Interviewer: What surface of the target does this binder cover?

Designer: A patch made mostly of loops and strands on the UPF0102 protein C807_01119 from Bacillota, including a stretch near the end of the chain. The 86-residue minibinder meets it mainly through its fourth helix. All structures and outcomes here are computed, so they are predictions of binding rather than measurements.

Interviewer: The target sequence is MNKRALGKKYEEKACQYLESQGMKIVEKNFRCRQGEIDLIGFHGEYLAFVEVKYRAENAGHAAEAVTETKQRKICRTADYYRYRHGIGENRAIRYDVVAIQGEEEKPHIVWYQNAFAHIFR

The binder starts as MDLIERVLERVAREYESWNLSEERKRGAAEAREVIRELYRENGGDPRAAFRQAKELAKEHFAEKKANIFIKAAQILKARLLREQAQ

In silico complex, binder last:
Amino acid sequence: MNKRALGKKYEEKACQYLESQGMKIVEKNFRCRQGEIDLIGFHGEYLAFVEVKYRAENAGHAAEAVTETKQRKICRTADYYRYRHGIGENRAIRYDVVAIQGEEEKPHIVWYQNAFAHIFR
Amino acid sequence: MDLIERVLERVAREYESWNLSEERKRGAAEAREVIRELYRENGGDPRAAFRQAKELAKEHFAEKKANIFIKAAQILKARLLREQAQ
């Protein structure tokens, strides 16, 4: 299974998980010139921009933190999404990470709400 | 309880629920205090409060701390605007 196909599979699992936890998913795989965002949804008062991270093995390896470069791309893409969809300044936003680890049939899923701050540069 | 205090209390509880680092919680708490003062000084205007808070953060904080503070202030602006719209 190639990287792209595996990524899509785990994005769908993250989507199902997030919906089960009360998020209303409104966009999948949003792309623009600035970057891409895996899932976008409403959770409570927040519009959340979600990055899905998958690790098949290597429990002892480096942390799964989203890199600063990726964070910048996500923030720019979120700005474009808000512009394109008329999301006004009265909508609080949040950047979340869903980390998925383990075997395909019984993955361990962790949802990090507000995982990183917006980068203002 | 007036509008600013209701919003500050709700957002503070959300921050506690997110299991964030002490640095991020501390920066958010600082943003709540600054926005409270600026909101009142500006006649209950969330946009003016945010603009002034953002300028203070850019002038006085290193980039990482500024990002934490400004994000928390932006959440407060958005929540205050929504509450004011009834």
């Amino acid at each position: 299974m190639n990287k792209r196909a595996l990524g899509k599979k785990y994005e769908e699992k993250a989507c199902q998980y997030l919906e089960s936890q009360g998020m209303k998913i409104v966009e999948k795989n949003f792309r623009c010139r600035q970057g891409e965002i895996d899932l976008i949804g409403f959770h409570g008062e927040y519009l959340a921009f979600v990055e899905v991270k998958y690790r098949a093995e290597n429990a002892g390896h480096a942390a799964e933190a989203v890199t600063e470069t990726k964070q910048r791309k996500i923030c720019r893409t979120a700005d474009y999404y808000r512009y394109r969809h008329g999301i006004g300044e009265n909508r609080a936003i949040r950047y979340d990470v869903v980390a998925i680890q383990g075997e395909e049939e019984k993955p361990h899923i962790v949802w990090y709400q507000n995982a990183f701050a917006h980068i203002f540069r | 309880m007036d509008l600013i205090e209701r919003v500050l209390e709700r957002v503070a509880r959300e921050y506690e629920s997110w299991n964030l680092s002490e640095e991020r919680k501390r920066g958010a708490a600082e943003a709540r205090e600054v926005i409270r003062e600026l909101y009142r000084e500006n006649g209950g205007d969330p946009r003016a409060a945010f603009r002034q808070a953002k300028e203070l953060a850019k002038e006085h904080f290193a980039e990482k701390k500024a990002n934490i503070f400004i994000k928390a202030a932006q959440i407060l602006k958005a929540r205050l605007l929504r509450e004011q719209a009834q």

What happens with I to A at binder position 75?

Designer: I75, in helix 4, rests against the target's Y46. The variant scores far below the parent sequence, meaning the best design so far. Alanine only grazes target A92, and is probably too short to cover the tyrosine ring.

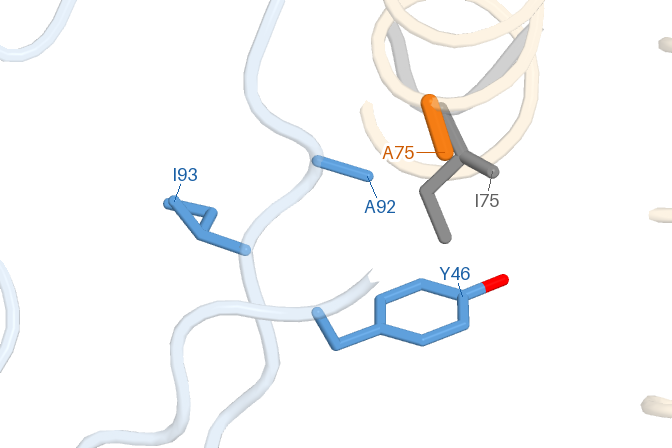
I to A at binder position 75 near target Y46, A92 and I93, with the old side chain gray, the new one orange and target residues blue. Here and below, any dashes link polar atoms that lie close in one sampled model; the text counts only contacts that most of the models share.

Interviewer: And W to S at position 18?

Designer: W18, in helix 1, lies against target Y46, R94, Q113 and N114, and hydrogen bonds to Q113. The predicted effect is strongly negative. The model finds no reliable binding arrangement, plausibly because serine cannot fill the space of that broad ring.

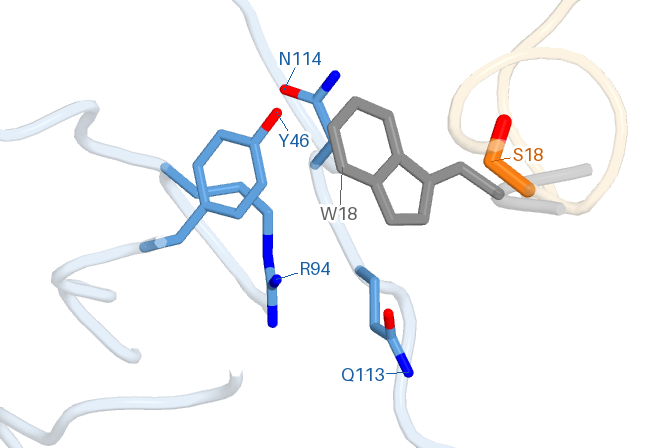
W to S at position 18, overlaid on the parent pose, with target Y46, R94, Q113 and N114.

Interviewer: What about I to M at position 70 with R to M at 82?

Designer: Both are in helix 4. I70 touches target F120, while the binder's R82 hydrogen bonds to the backbone of target N90, close to the like charge of target R91. The pair is computed to be highly unfavorable. The binder's placement becomes uncertain. Methionine cannot donate that hydrogen bond, but either replacement could be responsible.

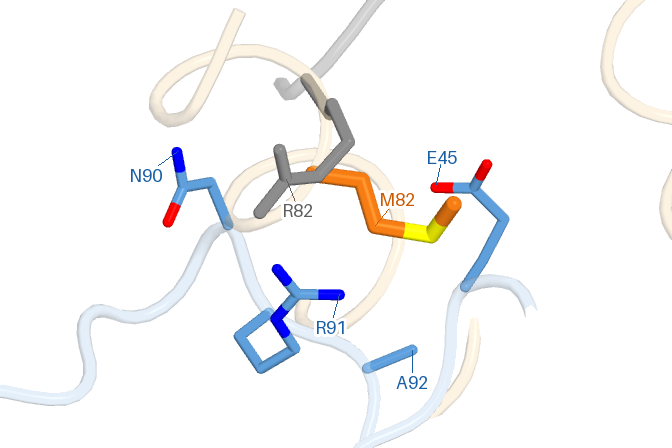
R to M at position 82, overlaid on the parent pose, with target E45, N90, R91 and A92.

Interviewer: How does R to F at position 79 fare?

Designer: R79, in helix 4, leans on target E45 and hydrogen bonds to target Y46. This variant is a much poorer predicted binder, with no dependable pose. Phenylalanine offers neither a hydrogen bond donor nor a positive charge, which probably suits this acidic spot badly.

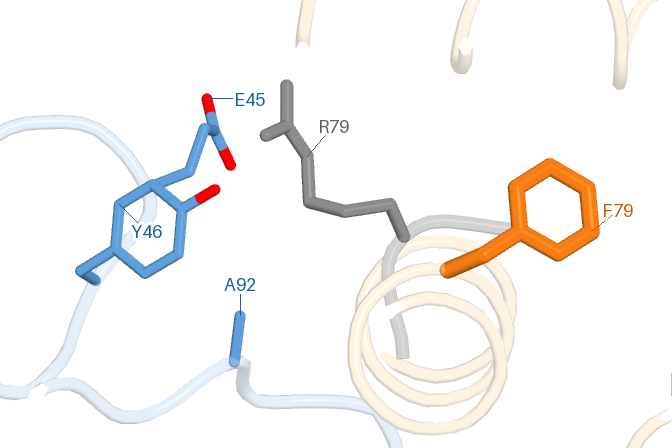
R to F at position 79, overlaid on the parent pose, with target E45, Y46 and A92.

Interviewer: Take E to L at position 63 with K to E at 77.

Designer: These helix 4 residues form salt bridges, E63 with target R72 and K77 with target E89. E63 also touches target R121. Together the replacements are predicted to be very harmful. No pose is trustworthy. Neither bridge can form, and glutamate at 77 might repel E89, though the two effects cannot be separated.

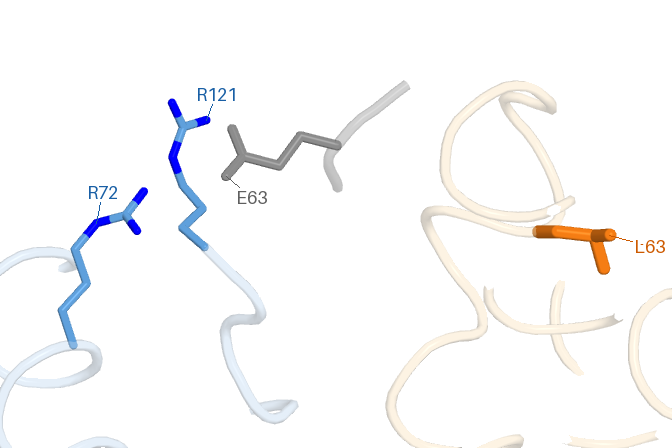
E to L at position 63, overlaid on the parent pose, with target R72 and R121.

Interviewer: What does A to Q at position 78 do?

Designer: A78, in helix 4, nestles against the target loop of N90, R91 and A92. The variant scores well below the parent sequence. Glutamine touches target E89, R91 and A92 and hydrogen bonds to the backbone of R91 and I93, but the binder's R82 loses its bond to N90. The extra bulk may disturb a close fit.

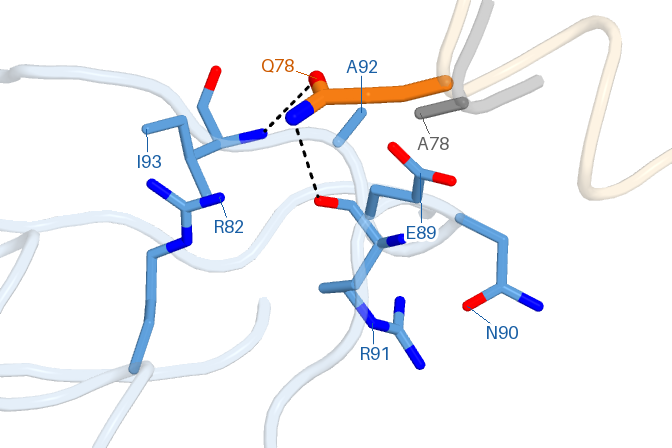
A to Q at position 78, with the target's R82 and E89 through I93.

Interviewer: And I to V at position 75?

Designer: Isoleucine there contacts target Y46. The replacement is predicted to be harmless, with no real gain, so the parent sequence stays. Valine touches Y46 and target A92, although the binder's R79 loses its hydrogen bond to Y46. Unlike alanine, it seems to retain enough branched, nonpolar bulk.

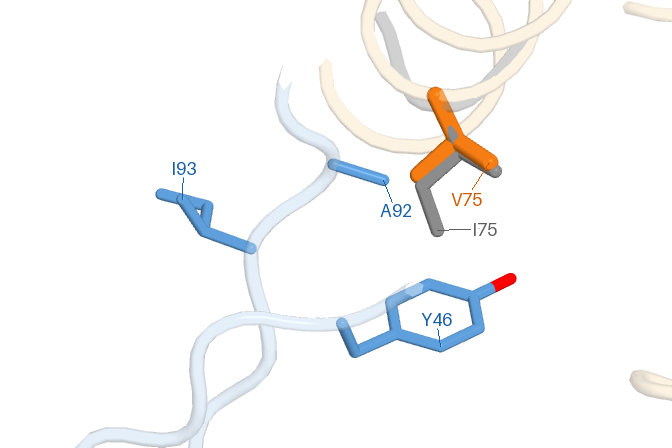
I to V at position 75, with target Y46, A92 and I93.

Interviewer: What of Y to R at position 15 with R to I at 47?

Designer: Y15, in helix 1, only brushes target N114. R47, in helix 3, lies against target E89 and forms a salt bridge with it. The predicted effect is sharply negative, and the model cannot place the binder with confidence. Losing the bridge is a plausible cause, but the new arginine may also contribute.

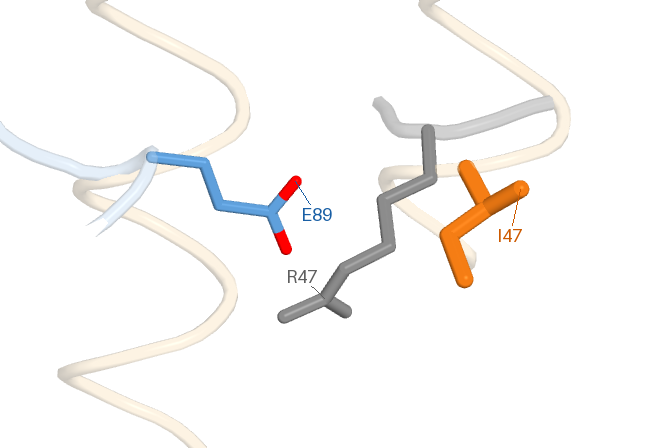
R to I at position 47, overlaid on the parent pose, with target E89.

Interviewer: How about A to N at position 78?

Designer: That is the alanine against target N90, R91 and A92. Asparagine is computed to be very unfavorable. No convincing pose emerges. Though shorter than glutamine, it may still crowd the loop.

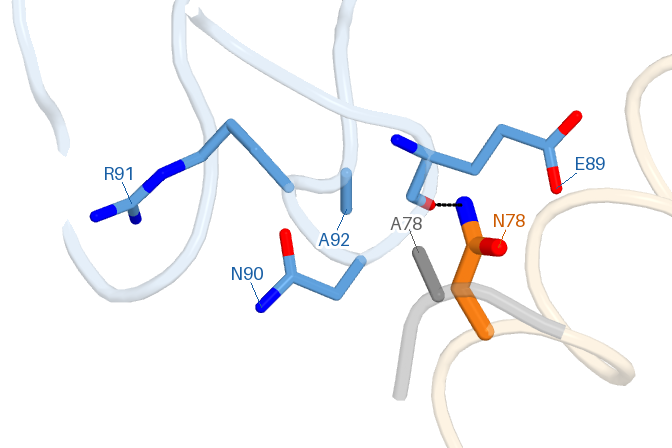
A to N at position 78, with target E89, N90, R91 and A92.

Interviewer: And A to M at the same position?

Designer: Again the starting point is a methyl group against that target loop. The variant scores far below the parent sequence, and its docking is uncertain. Polar and nonpolar replacements fare alike, which points to size as the likely problem.

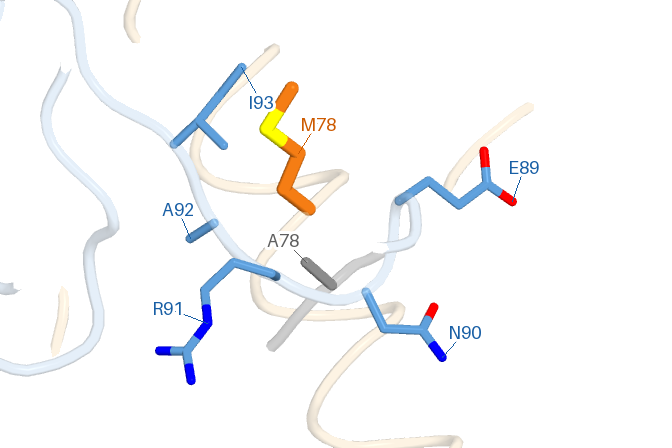
A to M at position 78, with target E89 through I93.

Interviewer: What happens with G to T at position 27 and Q to M at 74?

Designer: G27, in helix 2, has no consistent contact with the target. Q74, in helix 4, just skims the target's R82 and F120. This variant is a better predicted binder and becomes the parent sequence. T27 still makes no lasting contact, while M74 settles against F120. A flexible nonpolar chain should suit that ring, but threonine might help within the binder, so neither gets sole credit.

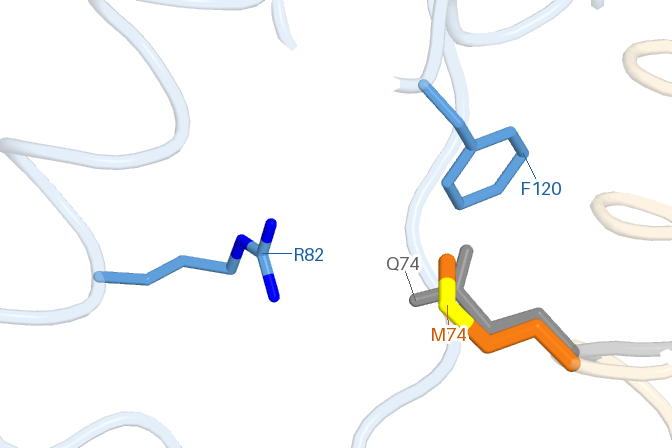
Q to M at position 74, with the target's R82 and F120.

Interviewer: On that background, what does R to F at position 79 do?

Designer: Here R79 touches target E45 and A92 and hydrogen bonds to Y46. The replacement is again predicted to be very harmful. The pose is unreliable, suggesting that this site still prefers a polar, positive side chain to a nonpolar ring.

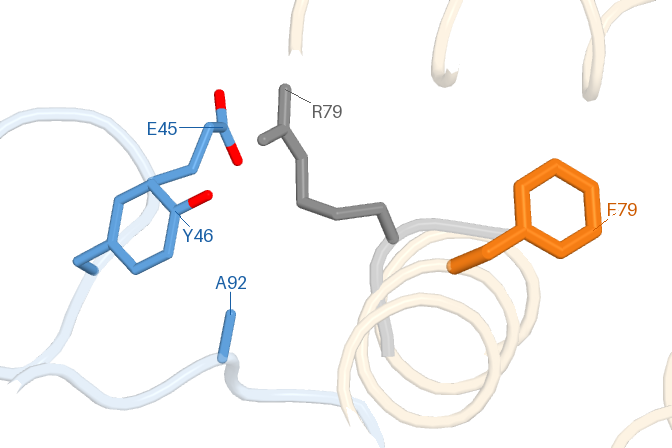
R to F at position 79, overlaid on the parent pose, with target E45, Y46 and A92.

Interviewer: What about K to Q at position 71?

Designer: K71, in helix 4, hydrogen bonds to the backbone of target I93 and touches I93 and F120. The variant scores above the parent sequence and takes its place. Glutamine keeps the I93 bond, adds one to the backbone of target H118, and contacts target A117. The binder's N67 now reaches target I119, and M74 reaches I93. An amide can both donate and accept hydrogen bonds, which probably helps it link these stretches of backbone.

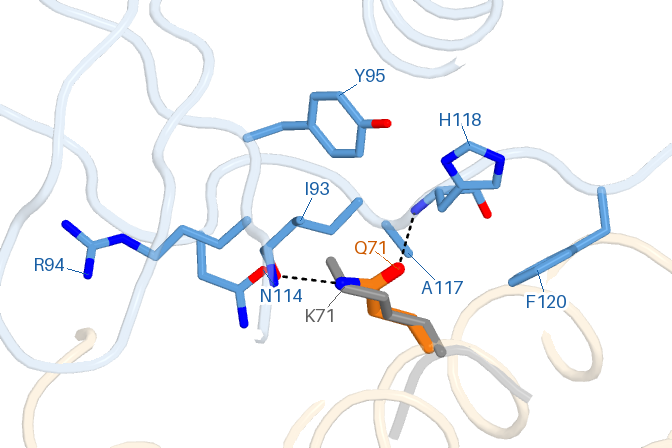
K to Q at position 71, with target I93, R94, Y95, N114, A117, H118 and F120.

Interviewer: Consider E to I at position 63 with M to F at 74.

Designer: E63 bridges to target R72 but also sits near the like charge of target E68. M74 lies against target I93 and F120. The predicted effect is about neutral, and neither replacement is kept. I63 only grazes target R121, and F74 lightly brushes the target's R82, E89, R91 and I93. Relief from E68 might offset the lost bridge, but the contacts do not really explain the tie.

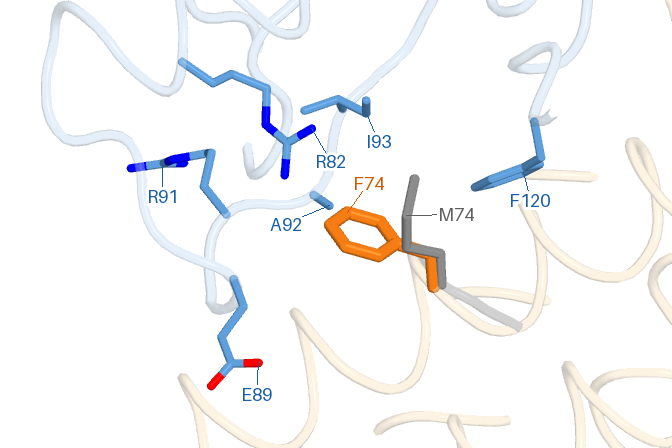
M to F at position 74, with the target's R82, E89, R91, A92, I93 and F120.

Interviewer: And L to K at position 81?

Designer: L81, in helix 4, rests on target E89 and N90. Lysine is computed to be strongly unfavorable. The model settles on no clear pose. Despite the nearby glutamate, leucine's nonpolar shape may matter more than an added positive charge.

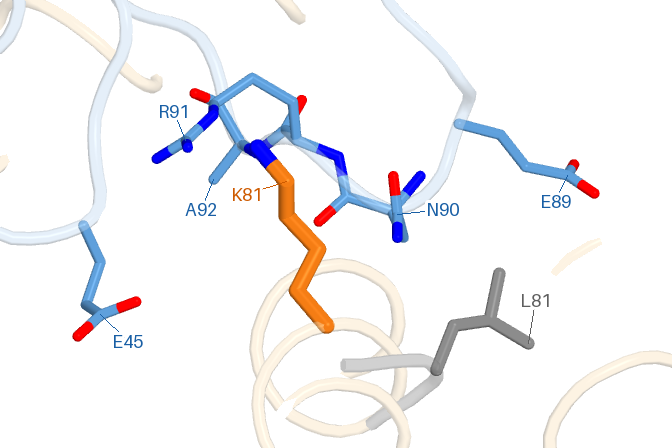
L to K at position 81, overlaid on the parent pose, with target E45 and E89 through A92.

Interviewer: How does I to P at position 75 fare?

Designer: In this parent sequence I75 contacts target Y46 and A92. The variant is a far poorer predicted binder. Proline keeps those contacts, and the binder's R79 gains a salt bridge with target E45. However, R79 loses its bond to Y46, and the binder's R24 loses its bond to the backbone of target A115. Valine was tolerated without that R79 bond, so proline's distortion of the helix is a likelier cause.

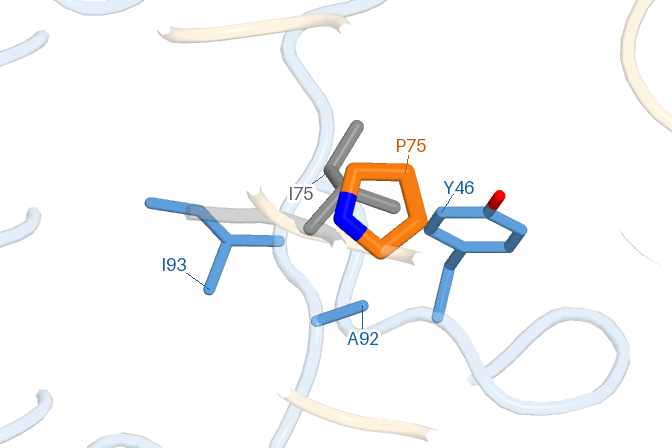
I to P at position 75, with target Y46, A92 and I93.

Interviewer: What about R to Q at position 24 with K to R at 77?

Designer: R24, in helix 2, hydrogen bonds to target N114 and to the backbone of N114 and A115, and touches F116. K77 bridges to target E89. The variant scores about level with the parent sequence, which is retained. Q24 only skims N114 and A115, and the binder's N67 loses contact with target I119. R77 keeps the bridge and also lies against E89. Either R24's bonds are dispensable or R77 compensates for them.

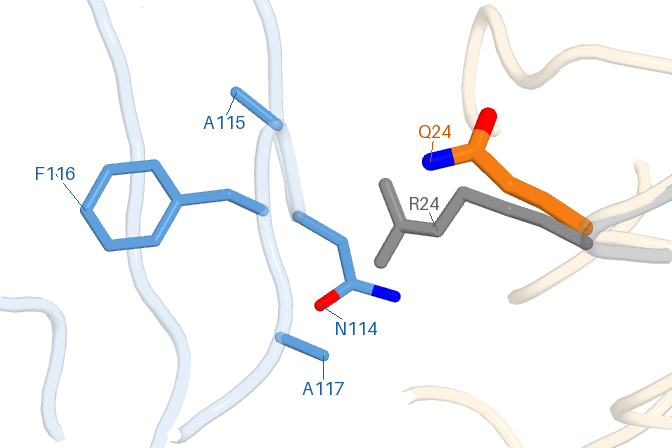
R to Q at position 24, with target N114, A115, F116 and A117.

Interviewer: And I to L at position 70 with A to Q at 78?

Designer: I70 contacts target F120, and A78 sits against target N90, R91 and A92. The predicted effect is heavily negative, with no credible pose. Glutamine at 78 was already unfavorable alone and could account for this, so leucine's effect remains unknown.

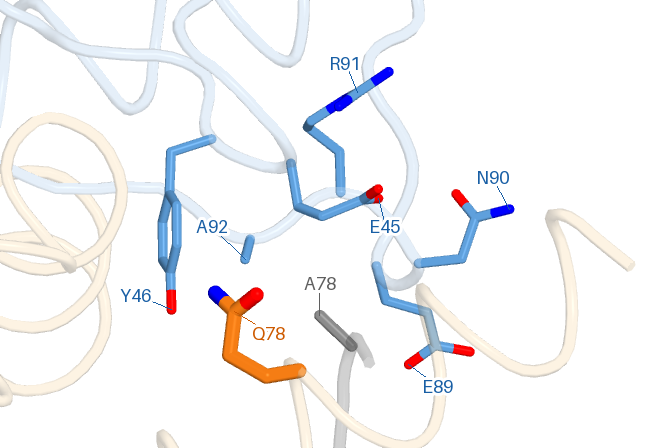
A to Q at position 78, overlaid on the parent pose, with target E45, Y46 and E89 through A92.

Interviewer: What does R to Y at position 82 do?

Designer: The binder's R82 hydrogen bonds to the backbone of target N90, near the positive charge of R91. The variant scores far below the parent sequence. Tyrosine touches N90 without that bond, while the binder's R79 gains a salt bridge with target E45. The backbone bond seems to be worth more than relief from the like charge.

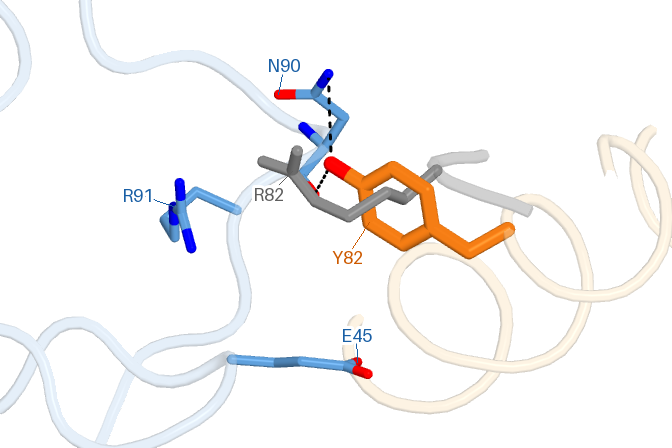
R to Y at position 82, with target E45, N90 and R91.

Interviewer: Which design comes out best overall?

Designer: The one carrying G to T at position 27, K to Q at 71 and Q to M at 74. It is a much better predicted binder than the starting design, and its interface is modelled with confidence.

Its sequence is MDLIERVLERVAREYESWNLSEERKRTAAEAREVIRELYRENGGDPRAAFRQAKELAKEHFAEKKANIFIQAAMILKARLLREQAQ

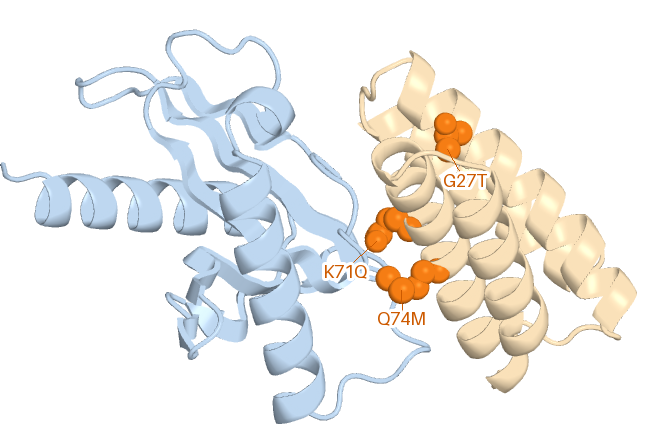
The whole final complex, with the target pale blue, the binder pale orange and side chains that differ from the start as orange spheres.

Interviewer: So what does this target want from a binder?

Designer: Around target Y46, the predictions favor a large aromatic at binder position 18, a branched nonpolar residue at 75 and arginine at 79. Along the target loop from E89 to A92, they favor a small alanine at 78, leucine at 81 and arginine at 82 to reach the backbone. Glutamine at 71 suits the backbone of target I93 and H118.

Less certainly, because the evidence comes from paired replacements, they favor positive charges at 47 and 77 facing target E89, and isoleucine at 70 and methionine at 74 against target F120, with threonine at 27 alongside. Positions 24 and 63 appear more forgiving.

The predictions argue against shrinking 18, placing alanine or proline at 75, enlarging 78, putting lysine at 81, and trading the arginines at 79 or 82 for aromatic rings.